# Fitting a minibinder to 5-hydroxyisourate hydrolase

This site on 5-hydroxyisourate hydrolase from Pseudomonadota mixes nonpolar side chains with histidines and exposed loop backbone. A binder has to cover the greasy surface without leaving buried polar groups short of partners.

Target sequence: MAVLTSHTLNGFDGTHAGFIPVRLINLTNQNCLFDTQMDAGGRLKETLDARLLSPEARYELVFETKDYWQNQDLIRARLHIMDEIIFRFSMPDREGHYHIPIIINPNSYSVWWSGD

Starting minibinder, 93 residues: SDYVTEADVKENERLKKELAEHGKKMTSKQLKEVRDRILALAKSISPILHEHMQNVFEFAEEEGPPDSALLNVAQMLLDNMEDIMEYILEKQQ

Backbone model:
């Protein structure tokens, strides 16, 4: 089993950003591996059946941030164009742990893989 | 109360330039020294800003940085600091 984990932080006020919709798509066959939301503490943990993973496939992790920012007073009056954040990656180790932290800001973001 | 000086603005600009020019070659120790300078700058402006930026650095360190993640967070926070300082400066008039 592979394990995909994530954690979301608001980079502007230093709080964890909970309940952000998040999904994982196999871009090779368009299958949705999960479609859920971050928990109240901004965390995600999903186990993935290794038999459904291909080392050569491309995957896309999608964070739907539009509503999170629309509920923030600081940016309601500003033009906002970032509705989602997309991290495209591969999972060559079908038994691997892939930790993908994300910091979100109203007009920028940082997403990375923490490595082994 | 929140307050921004000319020295604060200049320090933020120096830090941004230093990271743009040398950041990719910095050691872990050098990046942590930059972190400490960013946190000191935030503290000089606002205790709340210091707490917020401390939380962001702690997040990056706990979530498992390579040094590149710490660099990226430092650059992001300096951009955020610039926006925050602009907002505070407008209110100081």
């Amino acid at each position: 089993m592979a394990v995909l984990t994530s954690h979301t932080l608001n980079g502007f006020d230093g709080t964890h950003a909970g309940f952000i919709p998040v999904r994982l798509i196999n871009l090779t066959n368009q299958n949705c591996l999960f479609d859920t939301q971050m928990d109240a503490g901004g965390r995600l943990k999903e186990t993935l059946d290794a038999r459904l993973l291909s080392p050569e496939a491309r995957y896309e992790l999608v964070f739907e941030t539009k509503d999170y920012w629309q509920n923030q007073d600081l940016i309601r009056a500003r033009l906002h164009i970032m509705d989602e954040i997309i991290f495209r990656f591969s999972m060559p180790d079908r038994e691997g742990h892939y930790h993908i932290p994300i910091i979100i800001n109203p007009n920028s973001y940082s997403v990375w893989w923490s490595g082994d | 109360s929140d307050y921004v000086t000319e020295a604060d603005v200049k320090e933020n600009e120096r830090l941004k330039k230093e990271l743009a020019e040398h950041g990719k070659k910095m050691t872990s120790k050098q990046l942590k020294e930059v972190r400490d300078r960013i946190l000191a700058l935030a503290k000089s402006i606002s205790p709340i800003l210091h707490e917020h930026m401390q939380n962001v650095f702690e997040f990056a360190e706990e979530e498992g940085p390579p040094d590149s993640a710490l660099l990226n967070v430092a650059q992001m926070l300096l951009d955020n600091m610039e926006d925050i300082m602009e907002y505070i400066l407008e209110k100081q008039q």

All structures and binding changes here come from computation, and none has been checked by experiment. Edited residues belong to the binder, and their contact partners to the target. Each mutant is made from and compared with the current lead, initially the starting design.

## 1. Glu63 to Asp, Asn80 to Thr

Glu63, in helix 3, hydrogen-bonds to target His7 and His99. Asn80, in helix 4, bonds to target Asn105 and the Gly11 backbone. The mutant is predicted to bind worse. Its placement is uncertain, but the shorter side chains may fail to reach those partners.

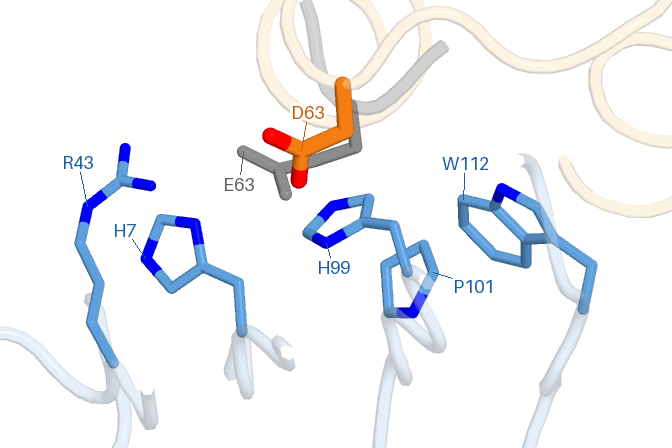
Glu63 to Asp near target His7 and His99, with the old side chain gray, the new orange and target residues blue. In every panel, a dashed line is a polar contact in that particular model; the text follows the consensus of the predictions, so the two can differ.

## 2. Phe59 to Trp, Asp83 to Asn

Phe59, in helix 3, lies against a target patch including His7, Leu9, Ile103 and Trp112. Asp83, in helix 4, grazes target Asn107. These edits are predicted to weaken binding. No reliable pose emerges; tryptophan may be too large here.

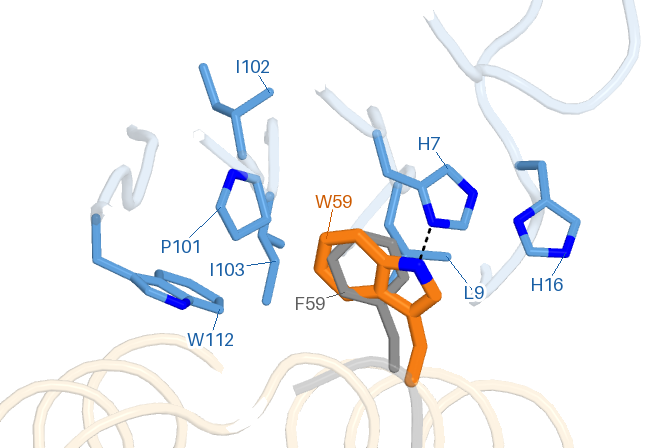
Phe59 to Trp among target His7, Leu9, Ile103 and Trp112.

## 3. Val56 to Tyr, Glu63 to Asp

Val56, in helix 3, rests against target Leu9 and Gly11, while Glu63 engages the histidines. This mutant is predicted to bind far worse. It cannot be placed confidently, though tyrosine plausibly adds crowding to aspartate's shorter reach.

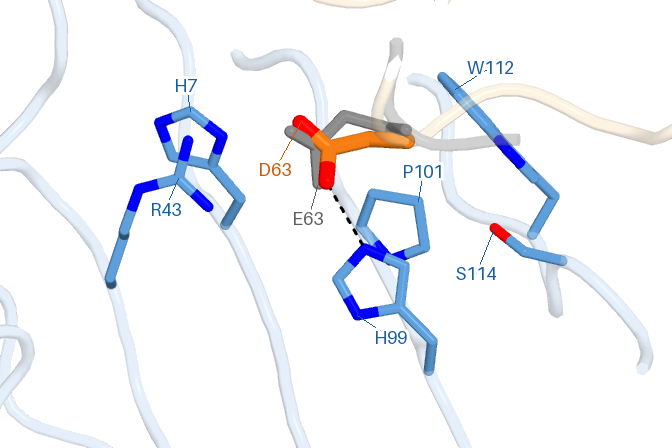
Glu63 to Asp beside target His7, His99 and Ser114.

## 4. Val73 to Ile, Ile84 to Val

In helix 4, Val73 only brushes target Ile103, and Ile84 meets target Phe12. The pair is predicted to strengthen binding greatly, and the mutant becomes the current lead.

Ile73 fits against Ile103 and Trp112, while Val84 keeps Phe12. Binder Glu63 and Pro65 also gain contact with Trp112, although Asn55 loses its hydrogen bond and Phe59 some packing. Better filling beside Trp112 may explain the gain, but neither edit is tested alone.

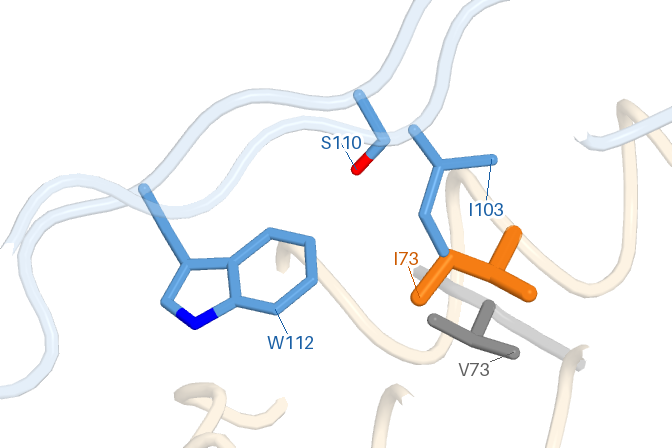
Val73 to Ile beside target Ile103, Ser110 and Trp112.

## 5. Ala60 to Gly, Ala69 to Lys

Ala60, in helix 3, skims target Ile103 and Trp112, and Ala69, in helix 4, sits against Trp112. The result is predicted to bind much worse. Lys69 adds a hydrogen bond to target Ser110, but binder Glu63 and Pro66 lose Trp112. Lysine may disturb that packing, and glycine may loosen its helix.

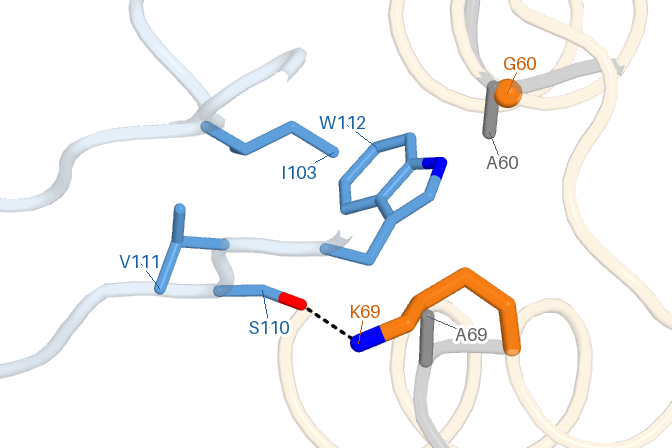
Ala69 to Lys and Ala60 to Gly near target Ile103, Ser110 and Trp112.

## 6. Phe59 to Val, Gly64 to Ile

Phe59 covers target His7, Leu9 and Ile103. Gly64, in the loop after helix 3, lightly touches target Trp112 and Ser114. The edits are predicted to weaken binding sharply. Val59 retains only Leu9, and Ile64 gains nothing. Lost coverage is a likely cause, perhaps alongside loop strain.

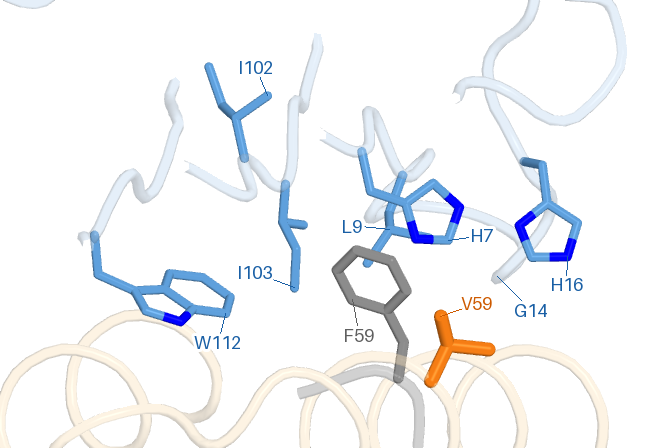
Phe59 to Val near target His7, Leu9 and Ile103.

## 7. Asn55 to Leu, Pro65 to Ala

Asn55, in helix 3, lies against target Gly14, and loop residue Pro65 against target Trp112. Predicted to bind better, this mutant becomes the current lead.

Both positions keep their partners, while binder Phe59 adds Pro101 and Trp112 and Glu63 settles against His7. Leucine may suit a spot where asparagine no longer hydrogen-bonds, and alanine may let the loop relax.

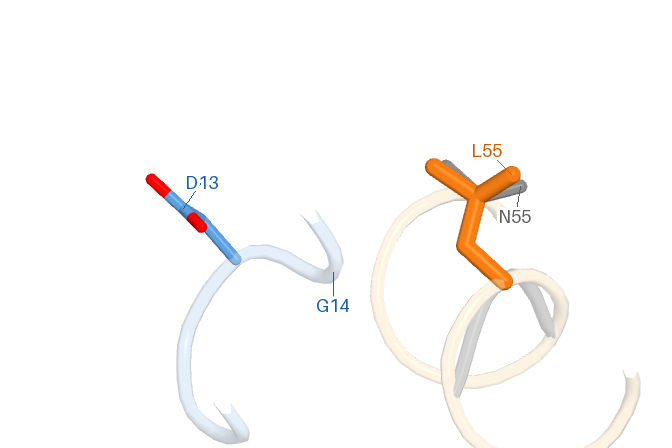
Asn55 to Leu beside target Asp13 and Gly14.

## 8. Glu63 to Leu, Ala65 to Tyr

Glu63 bonds to target His7 and His99, and Ala65 touches target Trp112. The mutant is predicted to bind far worse, with no dependable pose. Leucine's side chain cannot hydrogen-bond to the histidines, and tyrosine may overfill the space beside the loop.

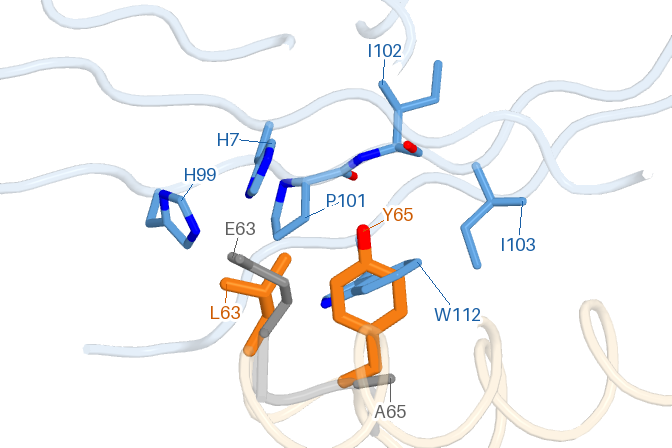
Glu63 to Leu and Ala65 to Tyr, laid onto the current lead's pose, near target His7, His99 and Trp112.

## 9. Phe59 to Gln, Ala65 to Leu

Phe59 spans target His7, Leu9, Pro101, Ile103 and Trp112, sharing the last with Ala65. Together the edits are predicted to weaken binding severely. The new contacts are uncertain, but a flexible amide is probably a poor cover for this largely nonpolar patch.

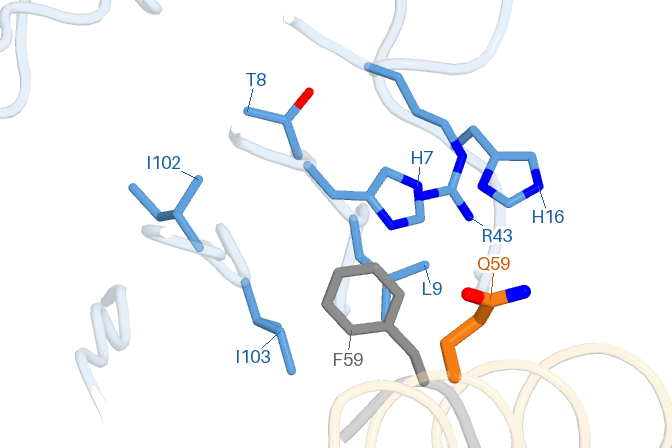
Phe59 to Gln near target His7, Leu9 and Ile103.

## 10. Ile73 to Ala, Val84 to Ile

Ile73 contacts target Ile103 and Trp112, and Val84 target Phe12. Predicted binding is about the same, so the current lead stays. Ala73 makes only glancing contact, but Ile84 adds target Ile75, binder Glu86 forms a salt bridge with target Arg76, and the Ala69 backbone bonds to target Ser110. Such gains may offset the loss, or bulk at position 73 may matter little.

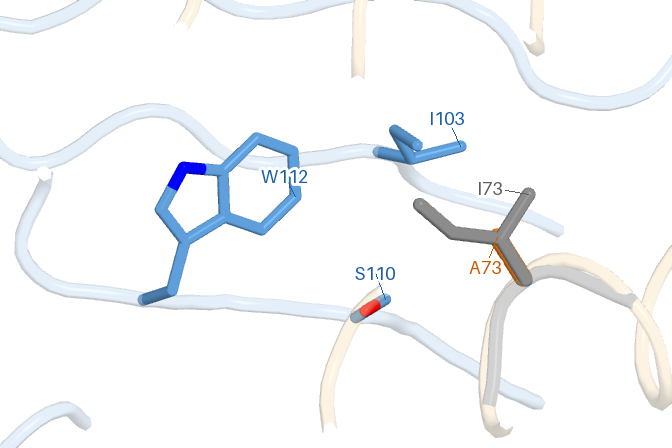
Ile73 to Ala beside target Ile103, Ser110 and Trp112.

## 11. Ala65 to Leu, Asn72 to His

Ala65 rests on target Trp112, while Asn72, in helix 4, grazes target Ser110. This combination is predicted to bind much worse. Leu65 adds target Pro101 and His72 finds no steady partner, while binder Phe59 and Glu63 lose Trp112. The larger loop residue may wedge them away.

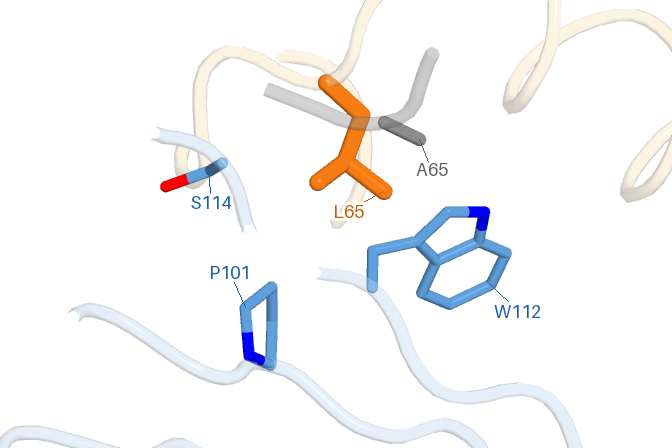
Ala65 to Leu near target Pro101, Trp112 and Ser114.

## 12. His52 to Asn, Asp83 to Val

His52, in helix 3, touches target Asp13, and Asp83 now forms a salt bridge with target Arg76. The mutant is predicted to bind about as well and is not carried forward. Asn52 keeps Asp13, while Val83 meets target Phe12, perhaps compensating for the lost charge pair.

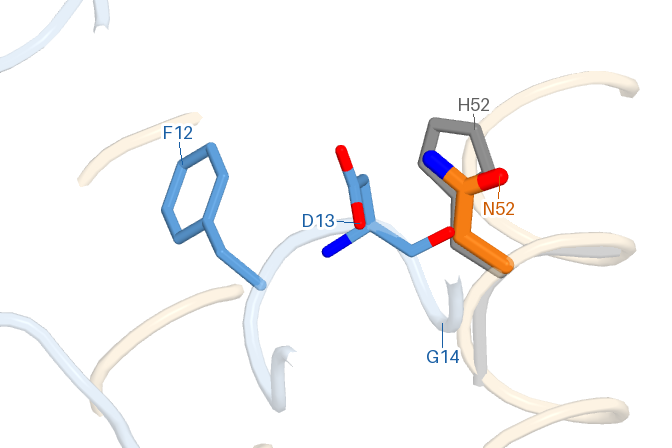
His52 to Asn beside target Phe12, Asp13 and Gly14.

## 13. Phe59 to Asn, Ala65 to Met

Phe59 covers the patch around target Leu9 and Ile103, and Ala65 adjoins target Trp112. The pair is predicted to weaken binding greatly. Asn59 bonds to the target Gly14 backbone but keeps only Leu9 from the patch, and Met65 scarcely reaches Trp112. Even with a new salt bridge from binder Glu63 to target Arg43, polar gains seem not to repay the lost packing.

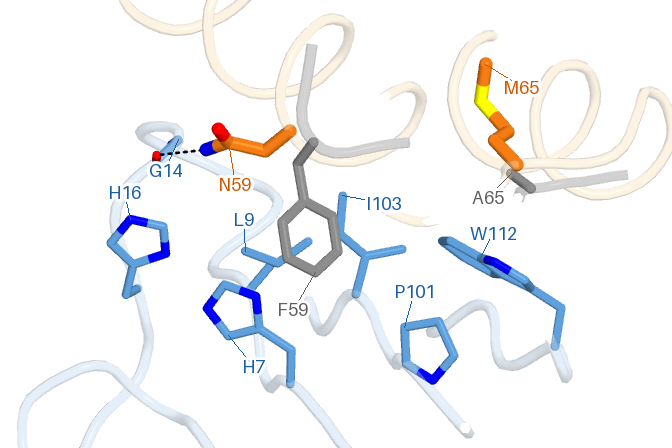
Phe59 to Asn and Ala65 to Met near target Leu9, Gly14 and Trp112.

## 14. His52 to Asn, Val56 to Leu

His52 meets target Asp13, and Val56 nestles against target Leu9 and Gly11. This mutant is predicted to bind far worse. Both positions keep their partners and only binder Glu63's packing against target His7 is lost, so contacts explain little. Since Asn52 is tolerated in mutant 12, leucine's extra bulk is the likelier cause.

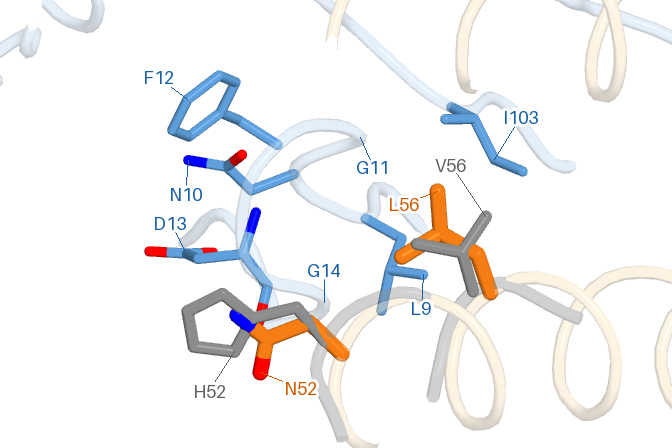
Val56 to Leu and His52 to Asn near target Leu9, Gly11 and Asp13.

## 15. Arg14 to Glu, Asp83 to Val

Binder Arg14, in helix 1, has no lasting target contact, while Asp83 pairs with target Arg76. Predicted binding is essentially unchanged, and the current lead stands. Val83 again meets target Phe12, and binder Tyr87 leaves target Ile75. The salt bridge again appears replaceable.

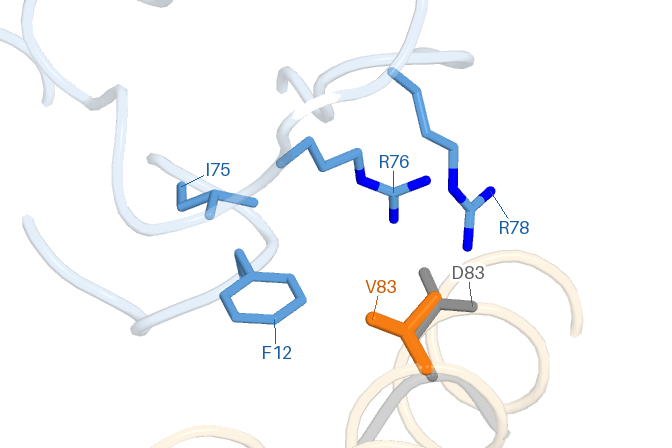
Asp83 to Val near target Phe12, Ile75 and Arg76.

## 16. Phe59 to His, Glu63 to Ser

Phe59 covers the nonpolar patch, and Glu63 bonds to target His7 and His99. These edits are predicted to weaken binding considerably. His59 touches only target Leu9, while Ser63 keeps Pro101 and Trp112 but loses the histidines. Both losses may contribute.

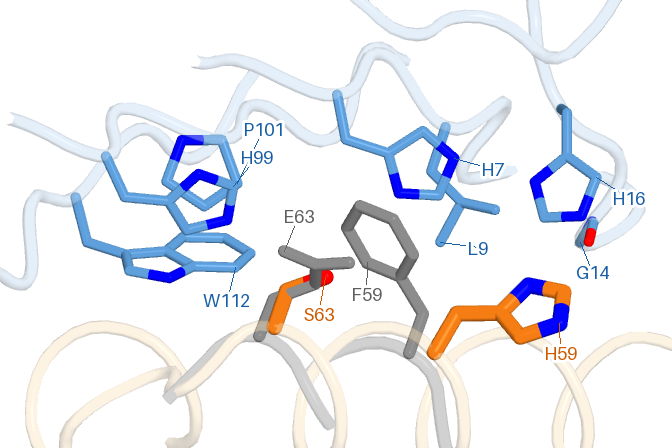
Glu63 to Ser and Phe59 to His near target His7, Leu9, His99 and Trp112.

## What this target wants

The best design is mutant 7, which carries Asn55 to Leu, Pro65 to Ala, Val73 to Ile and Ile84 to Val. It is predicted to bind far better than the start, with a confidently modelled interface.

Final sequence: SDYVTEADVKENERLKKELAEHGKKMTSKQLKEVRDRILALAKSISPILHEHMQLVFEFAEEEGAPDSALLNIAQMLLDNMEDVMEYILEKQQ

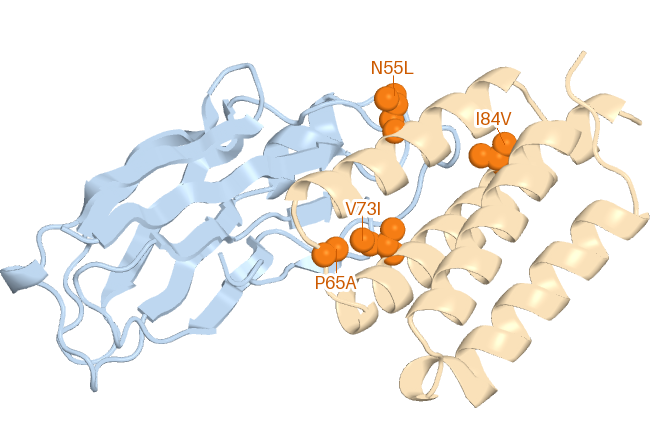
The final complex, with the target pale blue, the binder pale orange and side chains that differ from the start as orange spheres.

Because the edits come in pairs, preferences at single positions are inferences. The predictions favor binder Phe59 over the target's Leu9 and Ile103 patch, Glu63 reaching target His7 and His99, and a compact Val56 beside target Gly11. Around target Trp112 they favor small side chains at binder positions 65 and 69. Binder Leu55, Ile73, Met76 and Val84 extend the nonpolar contact, while Asn80 supplies hydrogen bonds to target Gly11 and Asn105.

Binder positions 52, 73, 83 and 84 appear more forgiving. The predictions argue against replacing Phe59, shortening Glu63 or removing its polarity, and adding bulk at position 56 or around the loop facing target Trp112.